# Nanobody design against an EfeO-type cupredoxin-like domain

The target is an EfeO-type cupredoxin-like domain-containing protein from the Terrabacteria group.

Target sequence: MSPAQRVPLRAAATAGCAVLVLASCTNTQASINRRPQGGTATASAVDGLQQIIVKTGDTYRFDPATIIVHPGRVRVVLINTGKGAPHNWTLRGDAIGLGTPLASSGQTKTATFDAPAPGHYTVVCTIHEKQGQTGQLVVLKN

Starting nanobody, numbered sequentially along the chain: QVQLQESGGGLVQPGGSLRLSCAASGTFFSEGQLGWYRQAPGKERELVASIYGDGDTQYAESVEGRFTISRDNVKNTLYLQMNSLKPEDTAMYYCRDFFTRSWGQGTQVTVSS

The two are predicted to dock like this:
């Protein structure tokens, strides 16, 4: 559960009382679950390219699991926040080897590439696919 | 629009060595991943080795310890040193620039006893 500290449009600034986890799961106390497993993110522009930060770790999942980009240059920044196994971020398909190197516990590794043709591409950790460490890259038409 | 040209393939006896080269028409992106693939008759292309912008390398299990990938950014060339060659290493070898997703035309390696 990867919440953002997003306040609704009508949010009143209420000092000090928003820290509580509120009724019915999460939302009356501001969700702490901004980046749920299976979450989706779009890139930010950094240094003239589309950059997306992906966290991973001991749950053997990508956060976000789905990345949406436009045509052009892409940089994926993989951060292993776990204390155990290494992980990588790798595209499947005819070029299965495109991705990051393995990032050990606490490491950050990058993959920089021109986005492939518009479509949907499976992402895996090459050593943990069987444990469900998968995601998706979505390349928009424009 | 990087064009890639492999060379250095040929016929070699088992246990022999070859050094493949891949020359680029342009400059390799320094942060970019480069790699070697191979395709045996009737098989899918498979990744043999990768080298990353930070110098990390990765190898297919079947070639680890026998093959060494390297790059020369001054000459804008990617290399694959292949030692202790086996008949199962027979394939067309392709280099790839992952940044541009460009492929070379391939160079044949044949290991025949």
């Amino acid at each position: 559960m990867s919440p953002a500290q997003r306040v609704p449009l009508r949010a009143a600034a209420t000092a000090g009382c928003a820290v509580l986890v509120l009724a019915s799961c999460t939302n009356t106390q501001a969700s702490i679950n901004r980046r749920p497993q299976g979450g989706t993110a779009t890139a930010s522009a950094v240094d003239g390219l589309q950059q997306i930060i992906v966290k991973t770790g001991d749950t053997y999942r990508f956060d976000p699991a789905t990345i949406i980009v436009h045509p052009g240059r892409v940089r994926v920044v993989l951060i292993n926040t776990g204390k155990g196994a290494p992980h990588n971020w790798t595209l499947r398909g005819d070029a299965i080897g495109l991705g990051t190197p393995l990032a050990s516990s606490g490491q950050t590794k990058t993959a920089t590439f021109d986005a492939p043709a518009p479509g949907h591409y499976t992402v895996v950790c090459t050593i943990h696919e069987k444990q469900g460490q998968t995601g998706q890259l979505v390349v928009l038409k424009n | 629009q990087v064009q890639l040209q492999e060379s250095g393939g040929g016929l070699v006896q088992p246990g022999g060595s070859l050094r493949l080269s891949c020359a680029a028409s342009g400059t390799f992106f320094s942060e970019g991943q480069l790699g070697w693939y191979r395709q045996a008759p009737g098989k899918e292309r498979e990744l043999v080795a990768s080298i990353y912008g930070d110098g990390d390398t990765q190898y297919a299990e079947s070639v680890e310890g026998r093959f060494t990938i390297s790059r020369d950014n001054v000459k804008n060339t990617l290399y694959l040193q292949m030692n202790s060659l086996k008949p199962e290493d027979t394939a067309m070898y392709y280099c790839r620039d992952f940044f541009t997703r460009s492929w070379g035309q391939g160079t044949q390696v044949t290991v025949s006893s």

All structures and effects on binding described here are computed, and none has been tested by experiment.

Trial 1. The starting design receives Tyr52Phe + Asp54Gln + Phe98Leu. In the binder's CDR2 loop, Tyr52 rests on target Thr100 and Pro101, and Asp54 forms a salt bridge with target Lys109; in CDR3, Phe98 lies against target Gly97 and Leu98. The variant is predicted to bind more strongly than the starting design and becomes the incumbent, the best design so far. Phe52 and the binder's new Leu98 keep their predecessors' partners, while Gln54 leans on Lys109 and hydrogen-bonds to the backbone of target Thr110. The slimmer nonpolar side chains may fit better, but no single replacement can be credited.

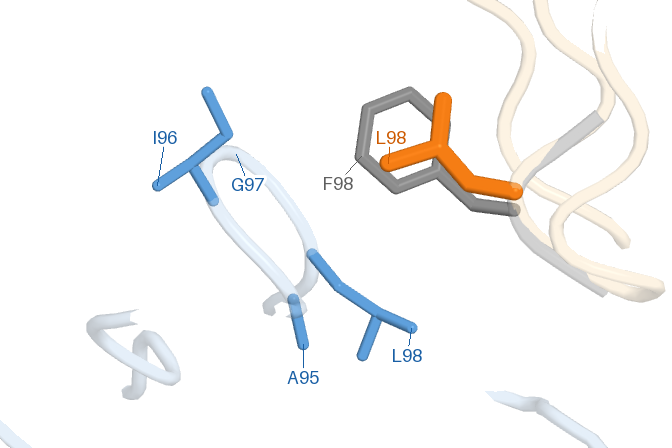
Phe98Leu beside target Ala95, Ile96, Gly97 and Leu98, with the old side chain gray, the new one orange and target residues blue. Here and below, any dashes link polar atoms that lie close in one sampled model; some don't hold up in repeat predictions, and the text doesn't count them.

Trial 2. Phe52Glu + Gln54Tyr + Gln58Ser alters CDR2, where Phe52 covers target Thr100 and Pro101, Gln54 meets Lys109 and Thr110, and Gln58 only grazes Asn88, Pro101 and Leu102. Together these replacements severely impair predicted binding. The variant has no reliable placement on the target, so its contacts cannot be read. One plausible cause is that a charged glutamate makes a poor substitute for a ring lying on proline.

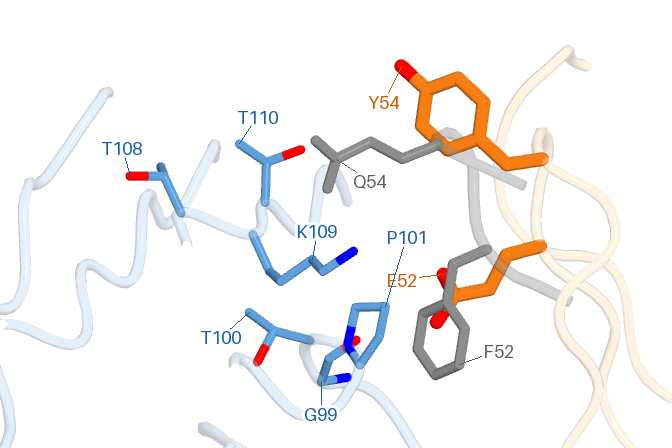
Phe52Glu + Gln54Tyr with target Thr100, Pro101, Lys109 and Thr110.

Trial 3. In Asp56Arg + Leu98Phe, the binder's Asp56 starts out touching target Pro101 and pairing with Lys109, and its Leu98 sits against target Gly97 and Leu98. Predicted affinity stands far below the incumbent's. The model finds no convincing arrangement for the complex. Since the starting design accommodated Phe98, suspicion falls on Arg56, which would bring a positive charge up to a lysine.

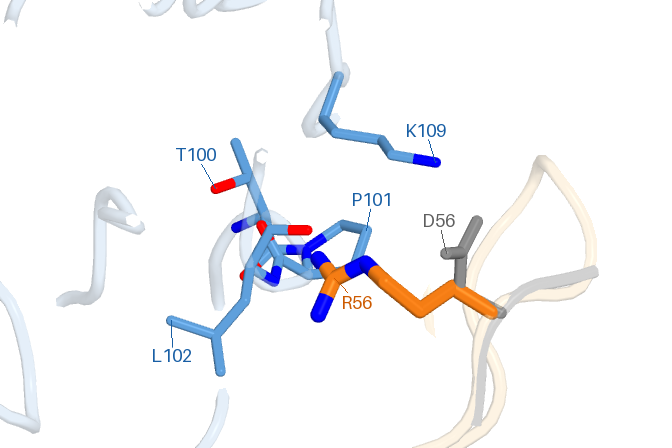
Asp56Arg overlaid on the incumbent's pose, near target Pro101 and Lys109.

Trial 4. Phe52Tyr + Leu98Ile + Phe99Tyr changes the binder's contacts with target Thr100 and Pro101 (Phe52) and with target Gly97 and Leu98 (Leu98). It also changes Phe99, which nestles against target Arg73, Thr112 and Phe113 and makes a backbone-to-backbone hydrogen bond with Asp114. Should the binder carry this set, its affinity is expected to fall steeply. No dependable binding geometry emerges. Tyr52 was tolerated at the start, so isoleucine's branching near the backbone or the added hydroxyl at 99 is the likelier problem.

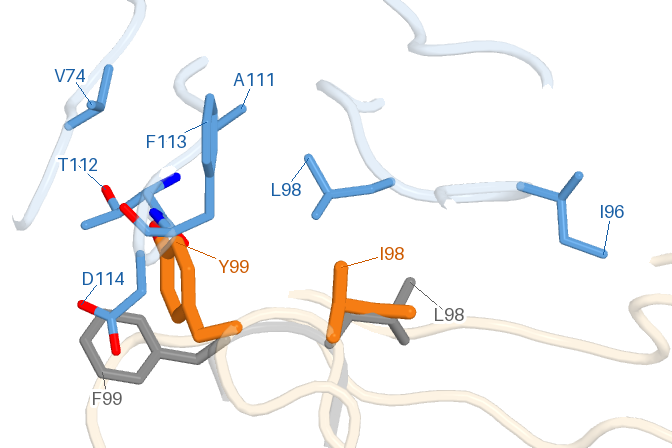
Phe99Tyr + Leu98Ile overlaid on the incumbent's pose, among target Ile96, Leu98, Thr112, Phe113 and Asp114.

Trial 5. Arg101Lys replaces a CDR3 residue that hydrogen-bonds to the backbone of target Asp114 and Ala115 and lies against Asp114 and Pro116. The variant's modelled engagement with the target fades sharply. Its position on the target becomes uncertain, although its charge is unchanged. Positive charge is therefore not enough here. Lysine's compact amine may be unable to reproduce the hydrogen bonding of arginine's flat guanidinium group.

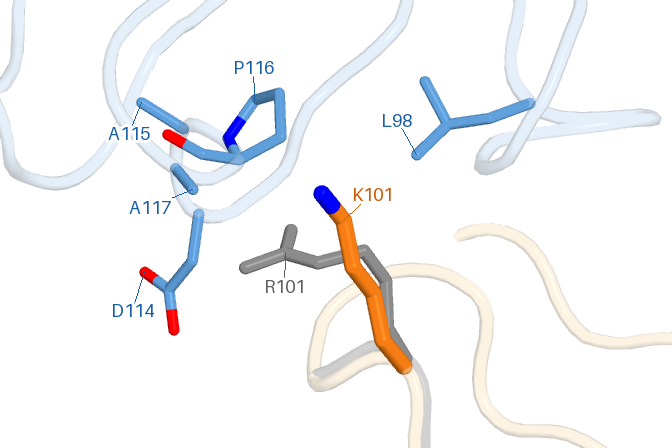
Arg101Lys overlaid on the incumbent's pose, beside target Asp114, Ala115 and Pro116.

Trial 6. Phe52Trp + Arg101Ile enlarges the ring on target Thr100 and Pro101 and exchanges the arginine that reaches the backbone of target Asp114 and Ala115. In predicted binding, the variant underperforms the incumbent by a wide margin. There is no trustworthy complex to inspect. An isoleucine side chain cannot donate hydrogen bonds, and tryptophan may be too bulky; either could be responsible.

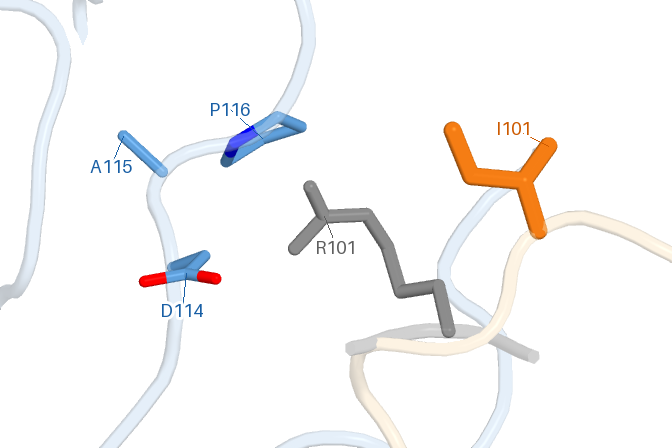
Arg101Ile overlaid on the incumbent's pose, with target Asp114, Ala115 and Pro116.

Trial 7. Phe29Pro + Gln33Asn + Arg101Ala reaches into CDR1, where Phe29 touches target Thr112 and Gln33 hydrogen-bonds to the backbone of target Gly97 and Gly99, and also replaces the arginine beside target Asp114. This variant is computed to bind far less strongly than the incumbent. It settles into no credible pose. Proline could distort the loop, asparagine could fall short of the target backbone, and alanine has no side-chain donor, but these effects cannot be separated.

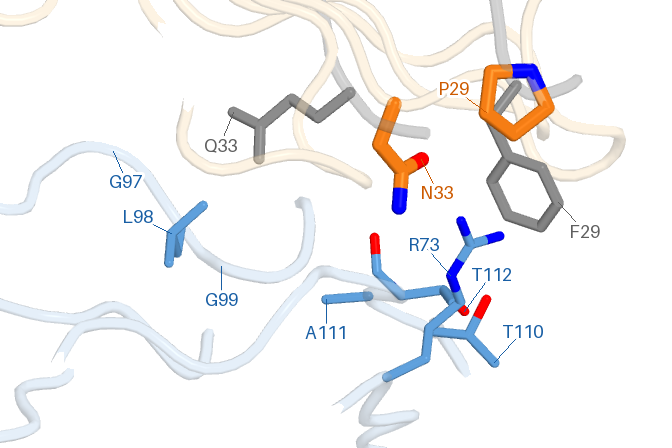
Gln33Asn + Phe29Pro near target Gly97, Gly99 and Thr112.

Trial 8. Gln54Asp + Arg101Gln replaces the glutamine that meets target Lys109 and Thr110 and the arginine that lies along target Asp114 to Pro116. The pair improves predicted binding, and the variant becomes the incumbent. Asp54 recovers the salt bridge with Lys109, while Gln101 keeps a hydrogen bond to the Asp114 backbone and contact with Pro116. Like arginine, and unlike lysine, glutamine ends in a flat hydrogen-bond donor, which may matter more than charge. Either replacement could supply the gain.

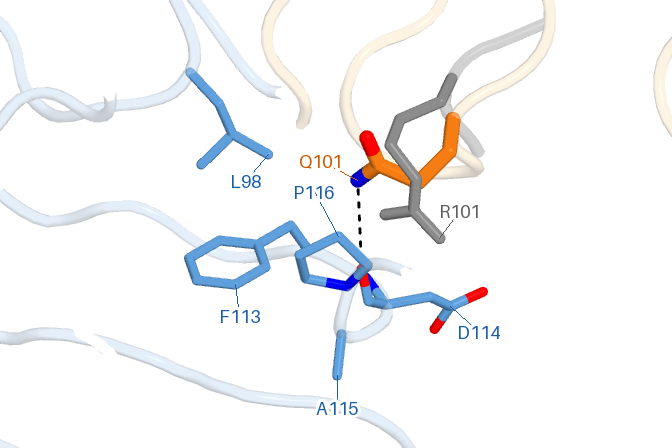
Arg101Gln beside target Asp114, Ala115 and Pro116.

Trial 9. Gln58Asp changes a peripheral CDR2 residue, which in the current incumbent just brushes target Thr126. Computed affinity stands below the incumbent's. Asp58 makes no lasting contact, the binder shifts, and its Phe29 leaves target Thr112. The local contacts do not explain why so marginal a position affects the whole pose.

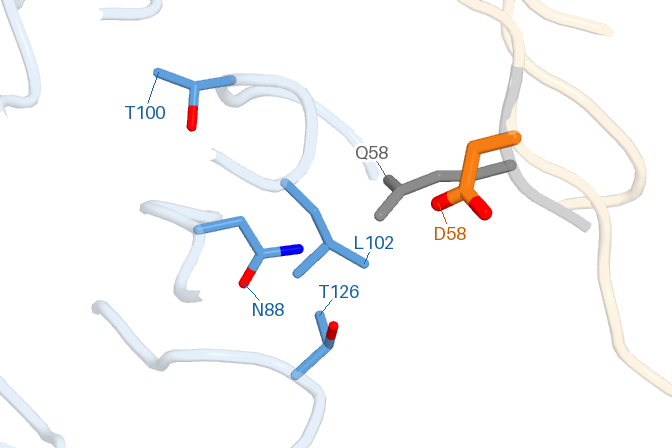
Gln58Asp with target Asn88, Thr100, Leu102 and Thr126.

Trial 10. Glu31Asp + Phe52Tyr + Thr100Ser involves the binder's Glu31, which hydrogen-bonds to target Thr112, its Phe52, on target Thr100 and Pro101, and its own Thr100, which skims target Asp114. With these replacements, affinity is expected to fall. Asp31 pairs with target Arg75, Tyr52 adds hydrogen bonds to the backbone of target Gly99 and Thr100, and Ser100 remains marginal. The pose shifts, bringing binder Leu98 against target Gly97 and Phe99 against Asp114, but breaking the salt bridge from Asp54 to target Lys109. That loss may outweigh the new contacts.

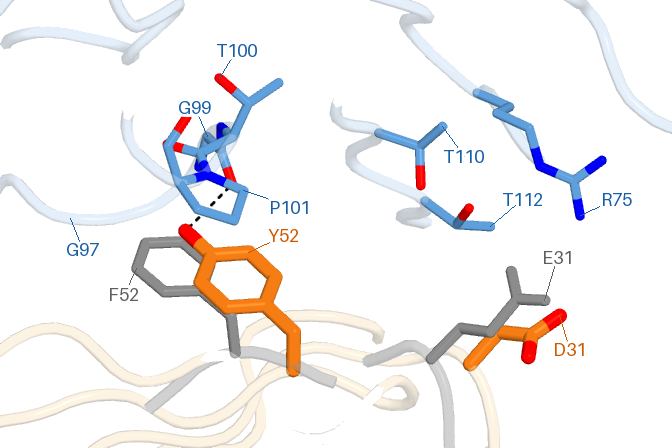
Phe52Tyr + Glu31Asp with target Arg75, Gly99, Thr100, Pro101 and Thr112.

Trial 11. Glu31Lys reverses the charge of the CDR1 residue that hydrogen-bonds to target Thr112. Engagement with the target is predicted to fade. Lys31 finds no stable partner and Phe29 loses Thr112, although binder Leu98 gains contact with target Gly97. Target Arg75, which paired with Glu31 in the starting design, probably makes this spot unwelcoming to a positive charge.

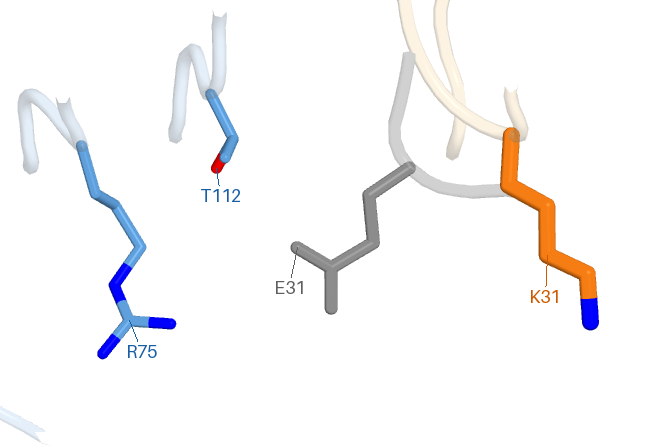
Glu31Lys near target Arg75 and Thr112.

Trial 12. Asp54Arg + Leu98Thr + Phe99Trp alters the binder's salt bridge to target Lys109, its leucine on target Leu98, and its ring against target Arg73, Thr112 and Phe113. Modelled binding greatly underperforms the incumbent's. The binder cannot be placed with any certainty. Repulsion from Lys109, reduced nonpolar contact at 98 and crowding at 99 are all possible contributors.

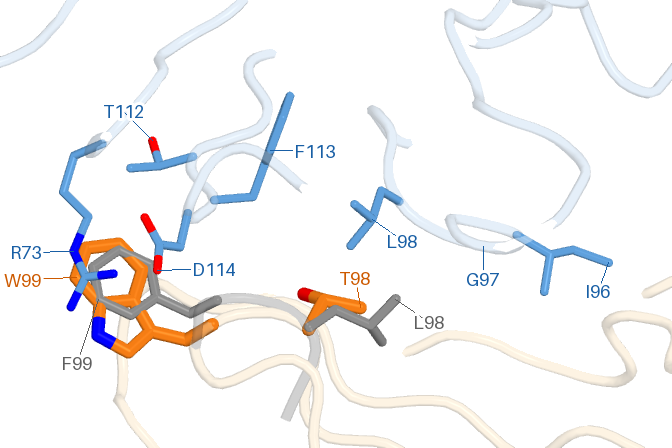
Phe99Trp + Leu98Thr among target Arg73, Leu98, Thr112, Phe113 and Asp114.

Trial 13. Phe52Ile + Phe99Glu exchanges two binder rings, one on target Thr100 and Pro101, the other against target Arg73, Thr112 and Phe113. The variant is predicted to bind much less strongly than the incumbent. No well-defined complex results. Glutamate might seem a natural partner for Arg73, but it would also sit near target Asp114, and losing both flat surfaces probably costs considerable packing.

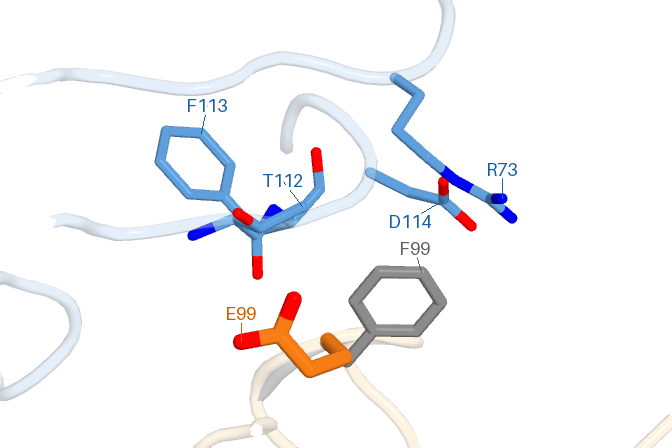
Phe99Glu overlaid on the incumbent's pose, beside target Arg73, Thr112, Phe113 and Asp114.

Trial 14. Phe29His replaces the CDR1 ring that rests on target Thr112. Introduced into this binder, it improves predicted binding, and the variant becomes the incumbent. His29 makes only a glancing contact with target Arg73, so the contacts do not account for the gain. A smaller, more polar ring may simply suit this edge of the interface.

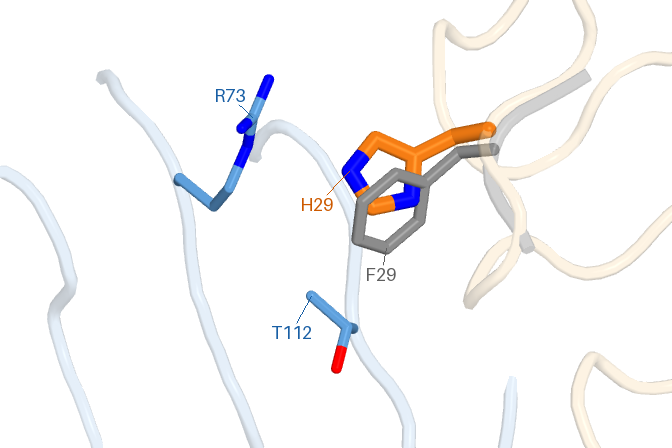
Phe29His with target Arg73 and Thr112.

Trial 15. Phe99Ile tests on its own the residue that touches target Arg73, Thr112 and Phe113 and bonds through its backbone to Asp114. Predicted affinity stands below the incumbent's. Ile99 keeps Thr112, Phe113 and the backbone bond but misses Arg73, and Gln101 moves from target Pro116 to target Leu98. A nonpolar side chain seems sufficient to hold the site, while phenylalanine's reach to Arg73 probably adds to it.

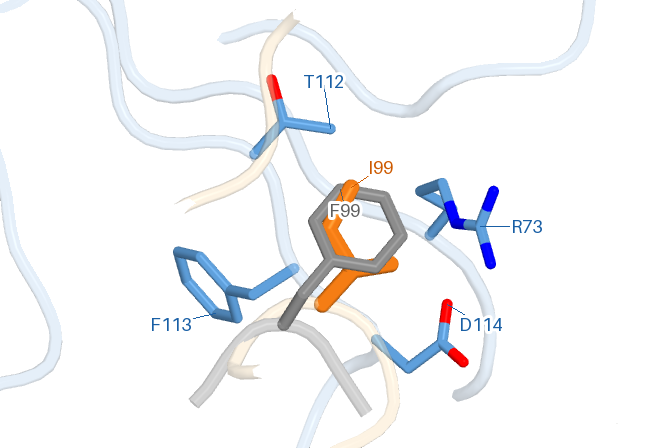
Phe99Ile beside target Arg73, Thr112, Phe113 and Asp114.

Trial 16. Phe52Asn + Phe99Tyr puts an amide in place of the ring on target Thr100 and Pro101 and adds a hydroxyl to the ring by target Arg73, Thr112 and Phe113. Should the binder carry both, its affinity is expected to drop heavily. The model offers no secure docking position. Both variants containing Tyr99 have fared this way, which suggests an unwelcome hydroxyl, though the loss of the ring at 52 could be enough here.

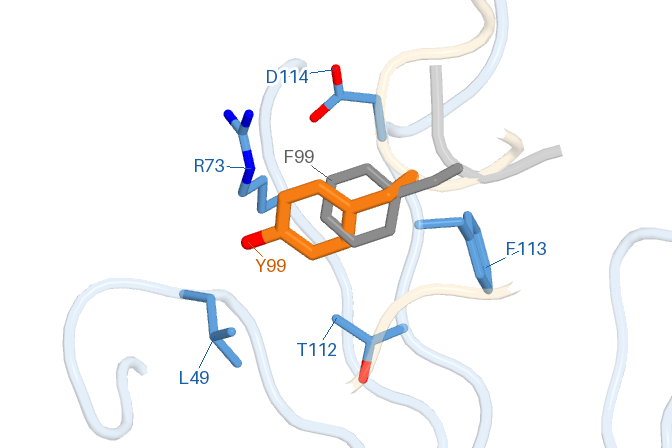
Phe99Tyr with target Leu49, Arg73, Thr112, Phe113 and Asp114.

Trial 17. Glu31His + Asp56Tyr replaces two acidic binder residues: Glu31 now pairs with target Arg75 and hydrogen-bonds to Thr112, while Asp56 touches target Pro101 and pairs with Lys109. Predicted engagement fades drastically. The binder's orientation is left unresolved. Giving up salt bridges in both CDR1 and CDR2 is a likely reason, although their shares are unknown.

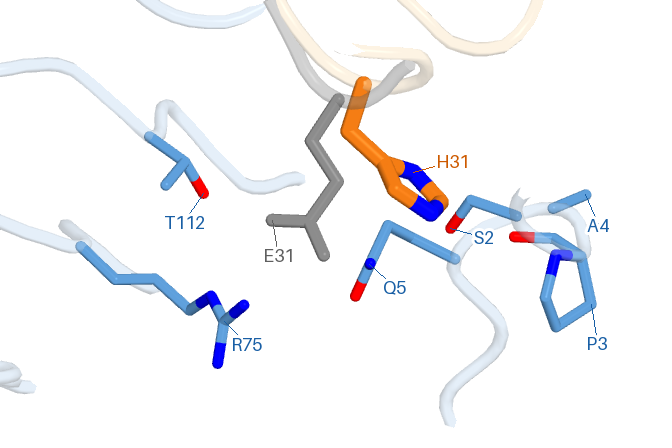
Glu31His overlaid on the incumbent's pose, near target Arg75 and Thr112.

Trial 18. Leu98Ala shortens the binder leucine that lies against the target's Leu98. The variant's computed binding falls far short of the incumbent's. The pose shifts, and Ala98 takes over the backbone bond to target Asp114 from Phe99, which loses Phe113 and bonds through its backbone to Arg73. Binder Arg96 moves onto target Leu98, and Gln101 trades Pro116 for Asp114. A sizeable nonpolar side chain at 98 appears to keep CDR3 aligned with the target strand.

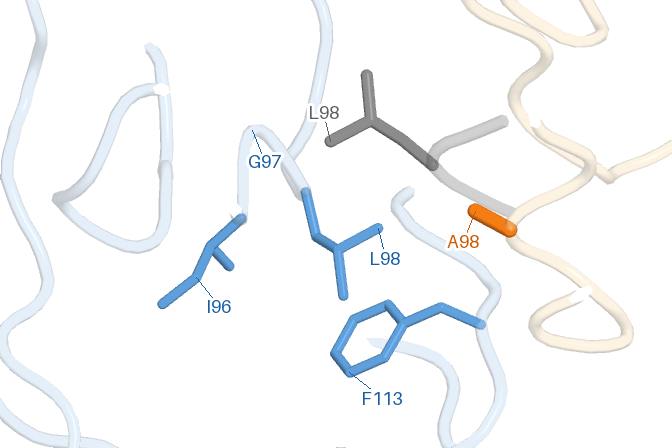
Leu98Ala with target Ile96, Gly97, Leu98 and Phe113.

The best design overall comes from trial 14 and is predicted to bind far better than the starting nanobody, with a confidently modelled interface. It carries Phe29His + Tyr52Phe + Phe98Leu + Arg101Gln, position 54 having returned to aspartate.

Final sequence: QVQLQESGGGLVQPGGSLRLSCAASGTFHSEGQLGWYRQAPGKERELVASIFGDGDTQYAESVEGRFTISRDNVKNTLYLQMNSLKPEDTAMYYCRDLFTQSWGQGTQVTVSS

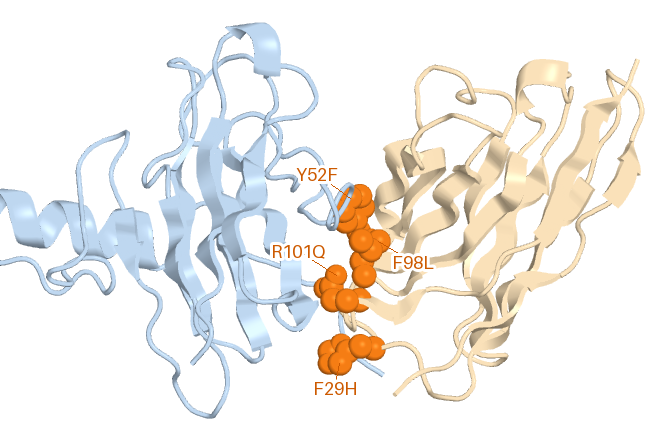
The final complex, with the target pale blue, the binder pale orange and the side chains that differ from the start as orange spheres.

The predictions favor a binder whose CDR3 lies along the target strand from Thr112 to Asp114. They favor leucine at binder position 98, against the target's Leu98, and phenylalanine at 99, against target Arg73, Thr112 and Phe113, with its backbone bonded to Asp114. Position 101 appears to need a flat donor for the target backbone, as glutamine or arginine provides.

Around this core, the best model has Phe52 on target Thr100 and Pro101, and acidic residues facing the target's positive charges: Glu31 at Arg75, and Asp54 and Asp56 at Lys109. Histidine is preferred to phenylalanine at 29. Binder Gln33, Tyr37 and Arg96 hydrogen-bond to the backbone of the target loop from Asp94 to Gly99, though none was varied alone.

The clearest things to avoid are alanine at 98 and lysine at 101, followed by isoleucine at 99, lysine at 31 and aspartate at 58. The predictions also disfavor arginine facing target Lys109, giving up the ring at 52, and larger or charged residues at 99, but those cautions rest on combined replacements and are less certain.